# Side-chain substitutions in a minibinder for an AsnC family regulator

The target was an AsnC family transcriptional regulator from Actinomycetes.

Target sequence: MDVLDERIVEYLRHDARTPVTKIARSIGLSNAATGRRIARLEQDGVIQGYVAVVSPASTRTLEAFAEIRLGGETSGDRMAQIAALIPEISEYFVVAGDPDVLTRFTVDNVEHLHSVINTIRRQENVVGTKTLIVISAWNRALASR

Starting minibinder: DDKAGRPDEFVVLIFVEDKDGNPVVLVVTSSVPADSSDEVVNQALDDLMAAAERTYEEFLASQ

Folding the sequences together gives this model.
């Protein structure tokens, strides 16, 4: 990744909807050359995707994190199996120490929350959980608005 | 070892701002024995969510 690619990424990190024409003008390339660089950054996995930040209150969803304690050897393979069974899990992190794994999941309501929590608790080798239910959140990038 | 026998915990975090715009976190917790039935967990979660709602409403009323 060269210096121009780094500048492209910084524009898109700040505002994913930055027009290609603005980026191109800033880095001294044509729109087409800039567009090809963006496409390559996406294809190479440097830009892994784009997401909208949406208010959970506006969508009436609940966001939660589950700290999972695993008995025996902690394994990404075990968590991959768990995540495959629970599509509500959007990401997980295998961490050093306590807990063994941190997951993030989204549910539509409290009854859905029951289901996900109990499904996690019933998985083999899960010896304990701690579920953190997030009602709202703060984001530095959004706080300057 | 010390992971076994610990309760399952449930925490609600409510990130709000006070009337002056300062960030505040409201924290409500509950726990059940790790071997609790689904029904015990469901009740604890329902009670927790109701308690979180009351805590939030009390916060708003205090502003």
């Amino acid at each position: 990744m060269d210096v121009l690619d780094e500048r492209i990424v910084e524009y898109l990190r700040h505002d994913a909807r930055t027009p290609v024409t603005k980026i191109a003008r800033s880095i001294g390339l044509s729109n087409a050359a800039t567009g090809r660089r963006i496409a390559r950054l996406e294809q190479d996995g440097v830009i892994q995707g784009y997401v909208a930040v949406v208010s959970p209150a506006s969508t009436r969803t609940l966001e939660a994190f589950a700290e999972i304690r695993l008995g025996g050897e902690t394994s990404g393979d075990r968590m991959a199996q768990i995540a495959a069974l629970i599509p509500e899990i959007s990401e997980y992190f295998v961490v050093a120490g306590d807990p063994d794994v941190l997951t993030r999941f989204t549910v539509d309501n409290v009854e859905h929350l029951h289901s996900v929590i109990n499904t996690i608790r019933r998985q083999e080798n899960v010896v304990g959980t701690k579920t953190l239910i997030v009602i709202s959140a703060w984001n530095r990038a959004l706080a300057s608005r | 070892d010390d992971k076994a026998g610990r309760p399952d915990e449930f925490v609600v975090l409510i990130f709000v701002e006070d009337k002056d715009g300062n960030p505040v976190v409201l924290v409500v917790t509950s726990s059940v024995p790790a071997d609790s039935s689904d029904e015990v967990v469901n009740q604890a979660l329902d009670d927790l969510m109701a308690a979180a709602e009351r805590t939030y409403e009390e916060f708003l009323a205090s502003q």

Every structure and binding effect here was predicted by computation, and none was measured.

## Val41 to Ile

We begin in the binder's first helix, where Val41 to Ile gave a far poorer predicted binder than the starting design. Both side chains rested against the target's Asn118 and Arg121, so the extra carbon found no new partner. Perhaps it crowded the site, though the contacts did not show why the penalty was so large.

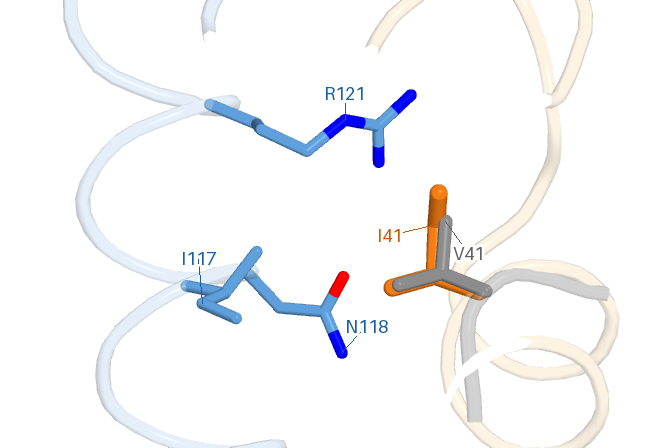
Val41 to Ile beside target Ile117, Asn118 and Arg121, with the old side chain gray, the new one orange and target residues blue. The close-ups each come from a single predicted structure, whose polar contacts are dashed; the text goes by what most predictions agree on, which may be fewer bonds.

## Glu9 to Tyr, Ile14 to Thr and Leu48 to Lys

Together, Glu9 to Tyr, Ile14 to Thr and Leu48 to Lys underperformed badly in silico. Tyr9 kept the backbone hydrogen bonds to target Thr129 and Thr131 and still lay against Lys130, while Thr14 still met target Ile135. Lys48 lost leucine's faint touch on target Ile133. Making two greasy positions polar may have hurt, but no substitution could be singled out.

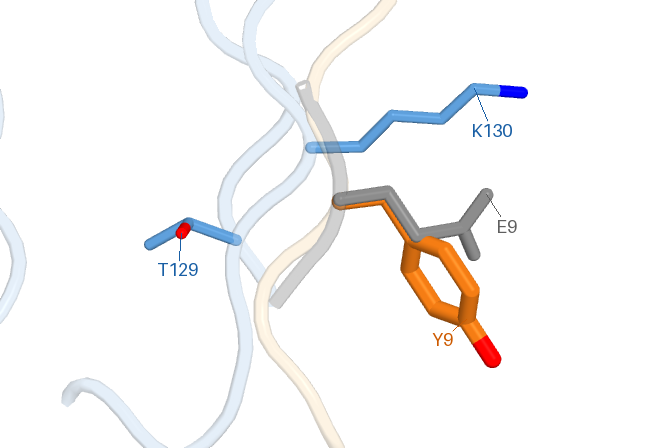
Glu9 to Tyr, with target Thr129 and Lys130.

## Asp2 to Glu

In the binder's opening loop, Asp2 to Glu left predicted affinity essentially unchanged. The charge was preserved, and neither residue held on to the target. The starting design remained the incumbent, the best so far.

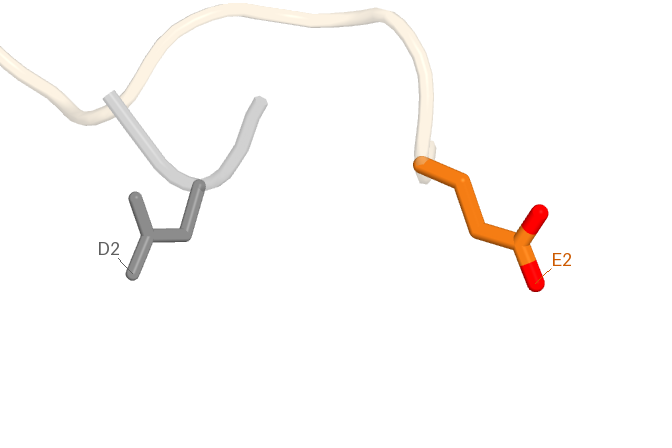
Asp2 to Glu, with the old binder overlaid on the new pose and no target residue near enough to draw.

## Asp2 to Glu, Phe15 to Arg and Val16 to Thr

The mutant combining Asp2 to Glu, Phe15 to Arg and Val16 to Thr outperformed the incumbent in silico. On the binder's first strand, Phe15 had contacted target Ser136 and Ala137. Arg15 lost a backbone hydrogen bond to Ser136 but stayed against it and reached Trp138. Thr16 gave up valine's marginal contact with Ser136.

Since Glu2 alone had been neutral, the benefit probably involved one or both strand substitutions. All three were carried forward.

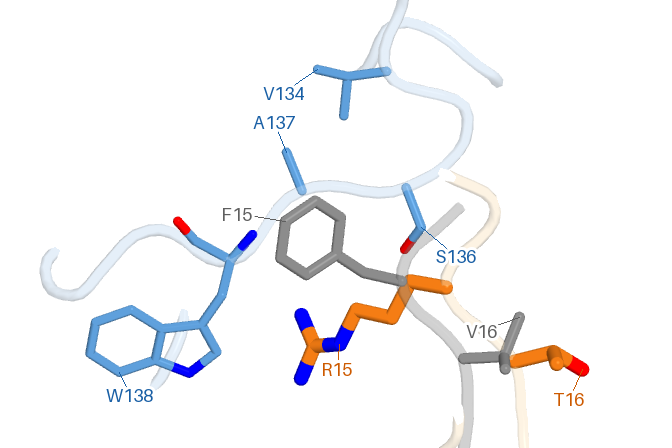
Phe15 to Arg and Val16 to Thr, with target Val134, Ser136, Ala137 and Trp138.

## Arg6 to Tyr

Predicted affinity rose with Arg6 to Tyr. This loop arginine had formed a salt bridge with target Asp98 and a backbone hydrogen bond to target Arg69, but it also sat close to Arg69's positive charge. Tyrosine gave up both bonds and settled against Arg69 and Val127. Relieving the repulsion with a neutral ring plausibly outweighed those losses.

Nearby, binder Lys3 shifted to target Val127 and the backbone of Arg121. This mutant became the incumbent.

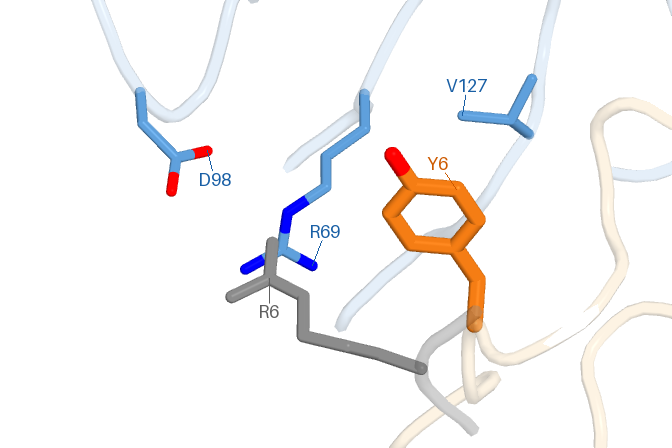
Arg6 to Tyr, with target Arg69, Asp98 and Val127.

## Leu13 to Lys, Ile14 to Trp and Asp46 to Leu

With Leu13 to Lys, Ile14 to Trp and Asp46 to Leu, the design was expected to be a much weaker binder. Leu13 had paired through its backbone with target Ile133 and Ile135, Ile14 had grazed Ile135 and Ala137, and Asp46 had hydrogen-bonded to His114. The mutant could not be placed reliably on the target, so its own contacts were unknown.

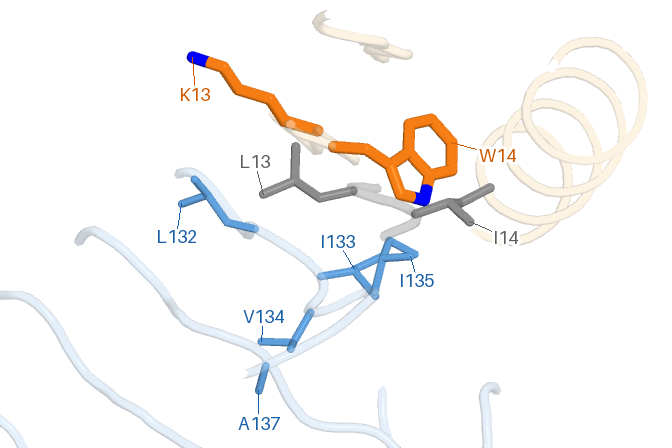
Leu13 to Lys and Ile14 to Trp, with target Leu132, Ile133, Val134, Ile135 and Ala137.

## Glu2 to Phe, Lys3 to Tyr and Asp18 to Gly

Predicted affinity fell sharply with Glu2 to Phe, Lys3 to Tyr and Asp18 to Gly. In the incumbent, Glu2 and Lys3 both leaned on target Val127, and Lys3 hydrogen-bonded to the backbone of Arg121. Neither aromatic replacement kept a lasting contact. Position 18 did not engage the target either way, although glycine could have loosened the binder's strand.

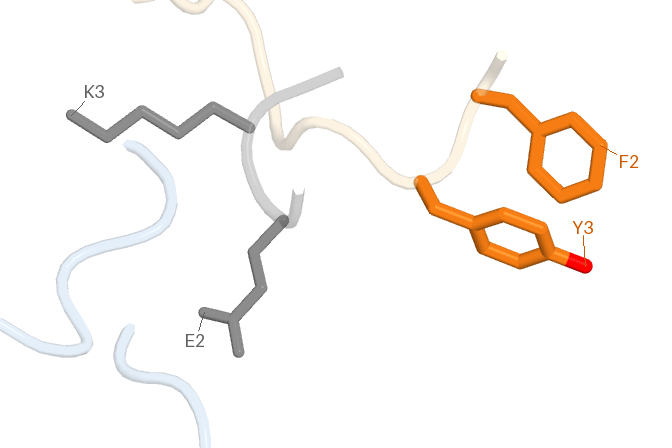
Lys3 to Tyr and Glu2 to Phe, with the old binder overlaid on the new pose and no target residue within drawing range.

## Asp1 to Ser

At the very tip of the binder, Asp1 to Ser was predicted to destabilize the complex. Neither residue had a stable partner on the target, so the effect was presumably indirect. Binder Tyr6 gained backbone pairing with target Val127, but Lys3 let go of Val127 and Arg121, and binder Ala34 lost its hydrogen bond to Arg121.

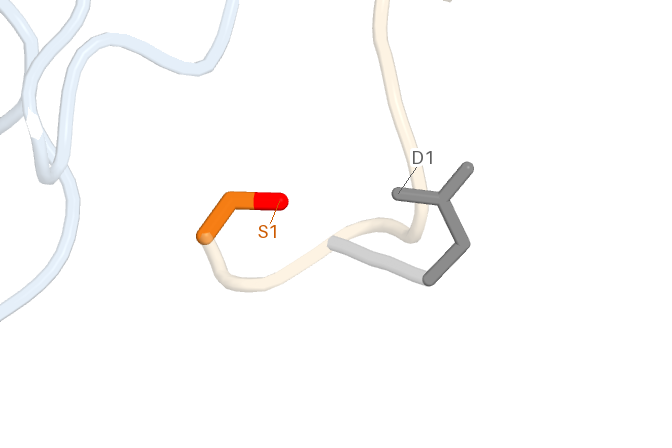
Asp1 to Ser, with the old binder superimposed on the new pose and no target residue close enough to show.

## Glu9 to Lys

Reversing a charge on the binder's strand, Glu9 to Lys, made a poorer predicted binder. Backbone pairing with target Thr129 and Thr131 survived, as did contact with Lys130. That contact now brought two positive side chains together, a likely cost. Binder Lys3 and Ala34 also lost their hydrogen bonds to target Arg121.

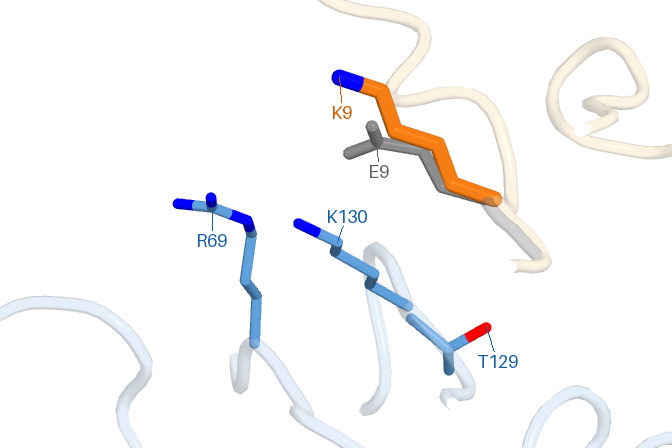
Glu9 to Lys, with target Arg69, Thr129 and Lys130.

## Asp46 to Ser

Asp46 to Ser underperformed the incumbent by a wide margin in silico. From the binder's helix, aspartate had hydrogen-bonded to target His114, whereas serine only brushed it. Because this substitution came alone, we can reasonably infer that the bond mattered and that serine, shorter and uncharged, could not sustain it.

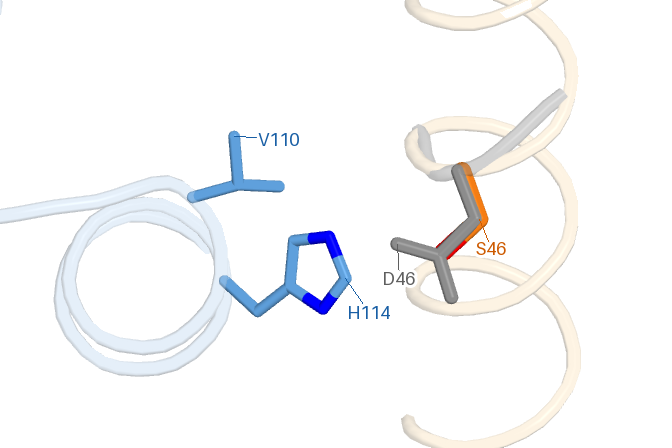
Asp46 to Ser, with target Val110 and His114.

## Glu17 to Ser

Further along the binder's strand, Glu17 to Ser lowered predicted affinity. Neither residue made a persistent contact with the target, and nothing changed elsewhere at the interface. The contacts left this result unexplained.

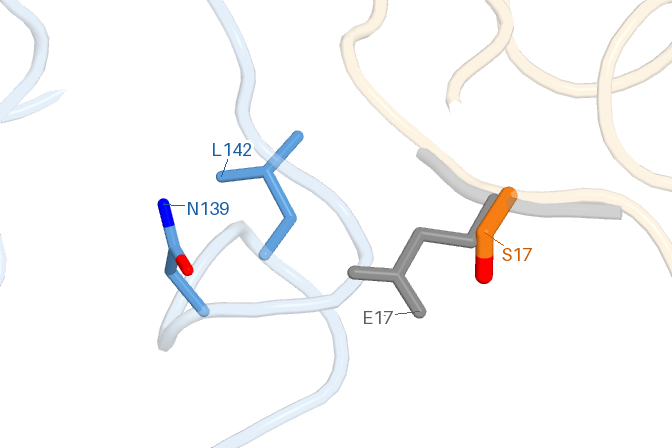
Glu17 to Ser, with target Asn139 and Leu142.

## Glu9 to Ser

Glu9 to Ser was expected to be a far weaker binder than the incumbent. Serine preserved the backbone bonds to target Thr129 and Thr131 but lost the contact with Lys130, and binder Lys3 and Ala34 again released target Arg121.

Recall that lysine had kept the Lys130 contact at a smaller predicted cost, while tyrosine had kept it within an unfavorable triple mutant. Both reach and negative charge therefore seemed useful here.

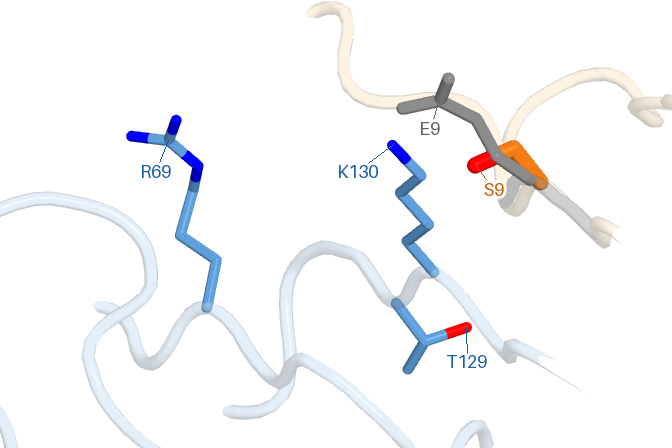
Glu9 to Ser, with target Arg69, Thr129 and Lys130.

## Arg15 to Tyr, Asp18 to Arg and Ser36 to Asp

Arg15 to Tyr, Asp18 to Arg and Ser36 to Asp were together predicted to destabilize the complex severely. In the incumbent, Arg15 lay against target Val134 and paired through its backbone with Ile135 and Ala137. Tyr15 merely skimmed Ser136. Position 18 stayed clear of the target, and Asp36 retained the backbone bond to target Arg121. Fraying at the end of the paired strand was a plausible cause, though it was not tested separately.

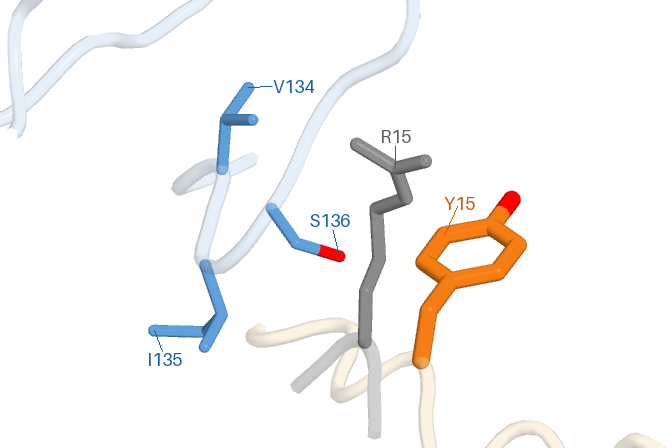
Arg15 to Tyr, with target Val134, Ile135 and Ser136.

## Glu2 to Leu, Ile14 to Met and Asp46 to Lys

Combining Glu2 to Leu, Ile14 to Met and Asp46 to Lys produced a much poorer predicted binder. No trustworthy arrangement of the complex emerged, so there were no new contacts to interpret. The mutant lacked the aspartate that bonded to target His114, but the substitutions beside target Val127 and Ile135 may also have contributed.

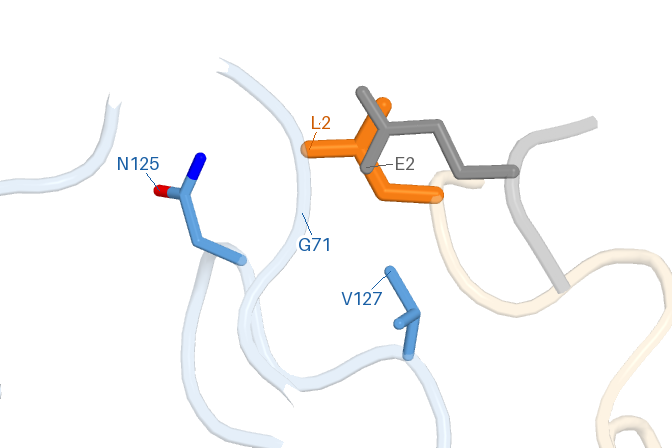
Glu2 to Leu, with target Gly71, Asn125 and Val127.

## Leu13 to Tyr, Asp18 to Tyr and Asp38 to Tyr

Leu13 to Tyr, Asp18 to Tyr and Asp38 to Tyr brought a steep fall in predicted affinity. Tyr13 lost the backbone pairing with target Ile133 and Ile135, and Tyr18 remained away from the target. In the binder's helix, Tyr38 still met target Asn118, but a neutral ring could not replace aspartate's salt bridges to Arg121 and Arg122. Either loss might have accounted for the fall.

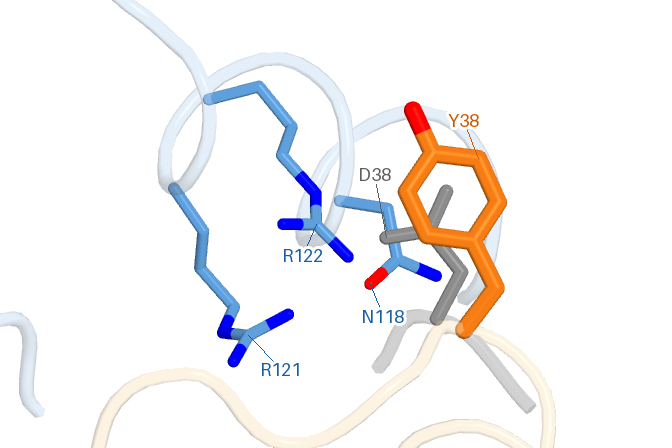
Asp38 to Tyr, with target Asn118, Arg121 and Arg122.

## Pro7 to Leu, Glu17 to Arg and Met49 to Phe

The mutant carrying Pro7 to Leu, Glu17 to Arg and Met49 to Phe was expected to be a stronger binder than the incumbent. Pro7 had only grazed target Gly128 and Thr129. Leucine, which has the backbone NH that proline lacks, paired with Thr129. In the helix, Met49 had touched target Val110, and phenylalanine covered both Val110 and Leu113. Arg17, like the glutamate, had no regular target partner.

Longer strand pairing and broader hydrophobic contact could each have helped, but their shares were unknown. All three substitutions were kept.

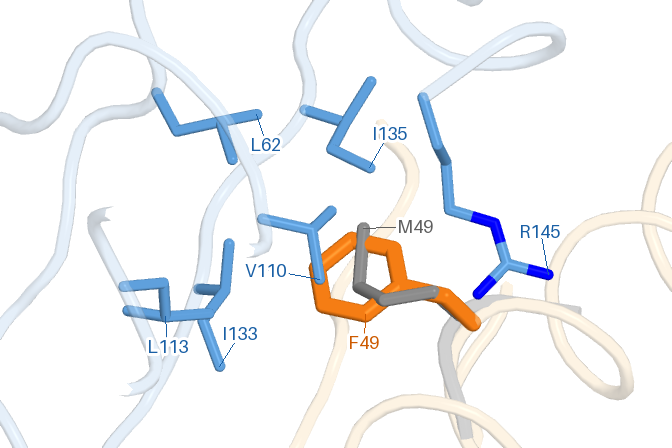
Met49 to Phe, with target Leu62, Val110, Leu113, Ile133, Ile135 and Arg145.

## What the predictions favored

That last mutant was the best overall, a far better predicted binder than the start, with a confidently modelled interface. It carried Glu2, Tyr6, Leu7, Arg15, Thr16, Arg17 and Phe49.

Final minibinder: DEKAGYLDEFVVLIRTRDKDGNPVVLVVTSSVPADSSDEVVNQALDDLFAAAERTYEEFLASQ

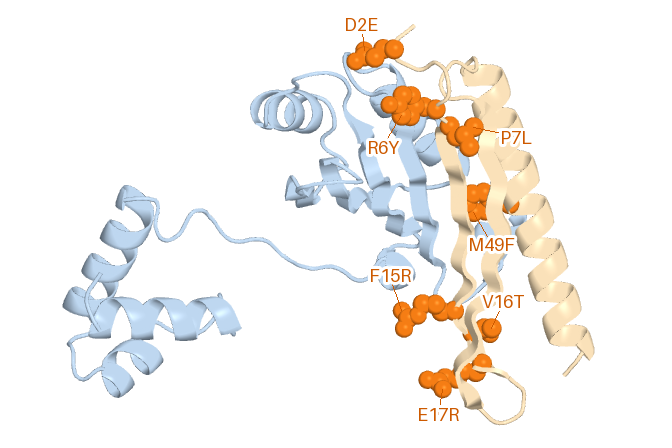
The final complex, with the target pale blue, the binder pale orange and side chains that differ from the start as orange spheres.

So what did this target want? The predictions favored a binder strand paired with target Thr129 through Ile135, using the backbones of Leu7, Glu9, Val11, Leu13 and Arg15. Hydrophobic binder residues Phe10, Val11 and Val12 met target Ile117, Leu132, Ile133 and Ile135. From the helix, Leu45 and Phe49 covered target Ile117, Val110 and Leu113, while Ala52, Glu53 and Tyr56 joined the strand's Ile14 against target Trp138.

Around that core, the favored design placed acids by the target's basic residues: Asp8 and Asp38 at Arg121, Asp38 also at Arg122, Glu9 beside Lys130, and Asp46 at His114. Near target Arg69, neutral Tyr6 was preferred to arginine.

The predictions argued against enlarging binder Val41 to isoleucine, shortening Glu9 or Asp46 to serine, and putting lysine at position 9. Less certainly, they discouraged charged or bulky replacements for Leu13 and Ile14. Even binder positions 1 and 17, which lacked lasting target contacts, fared worse as serine.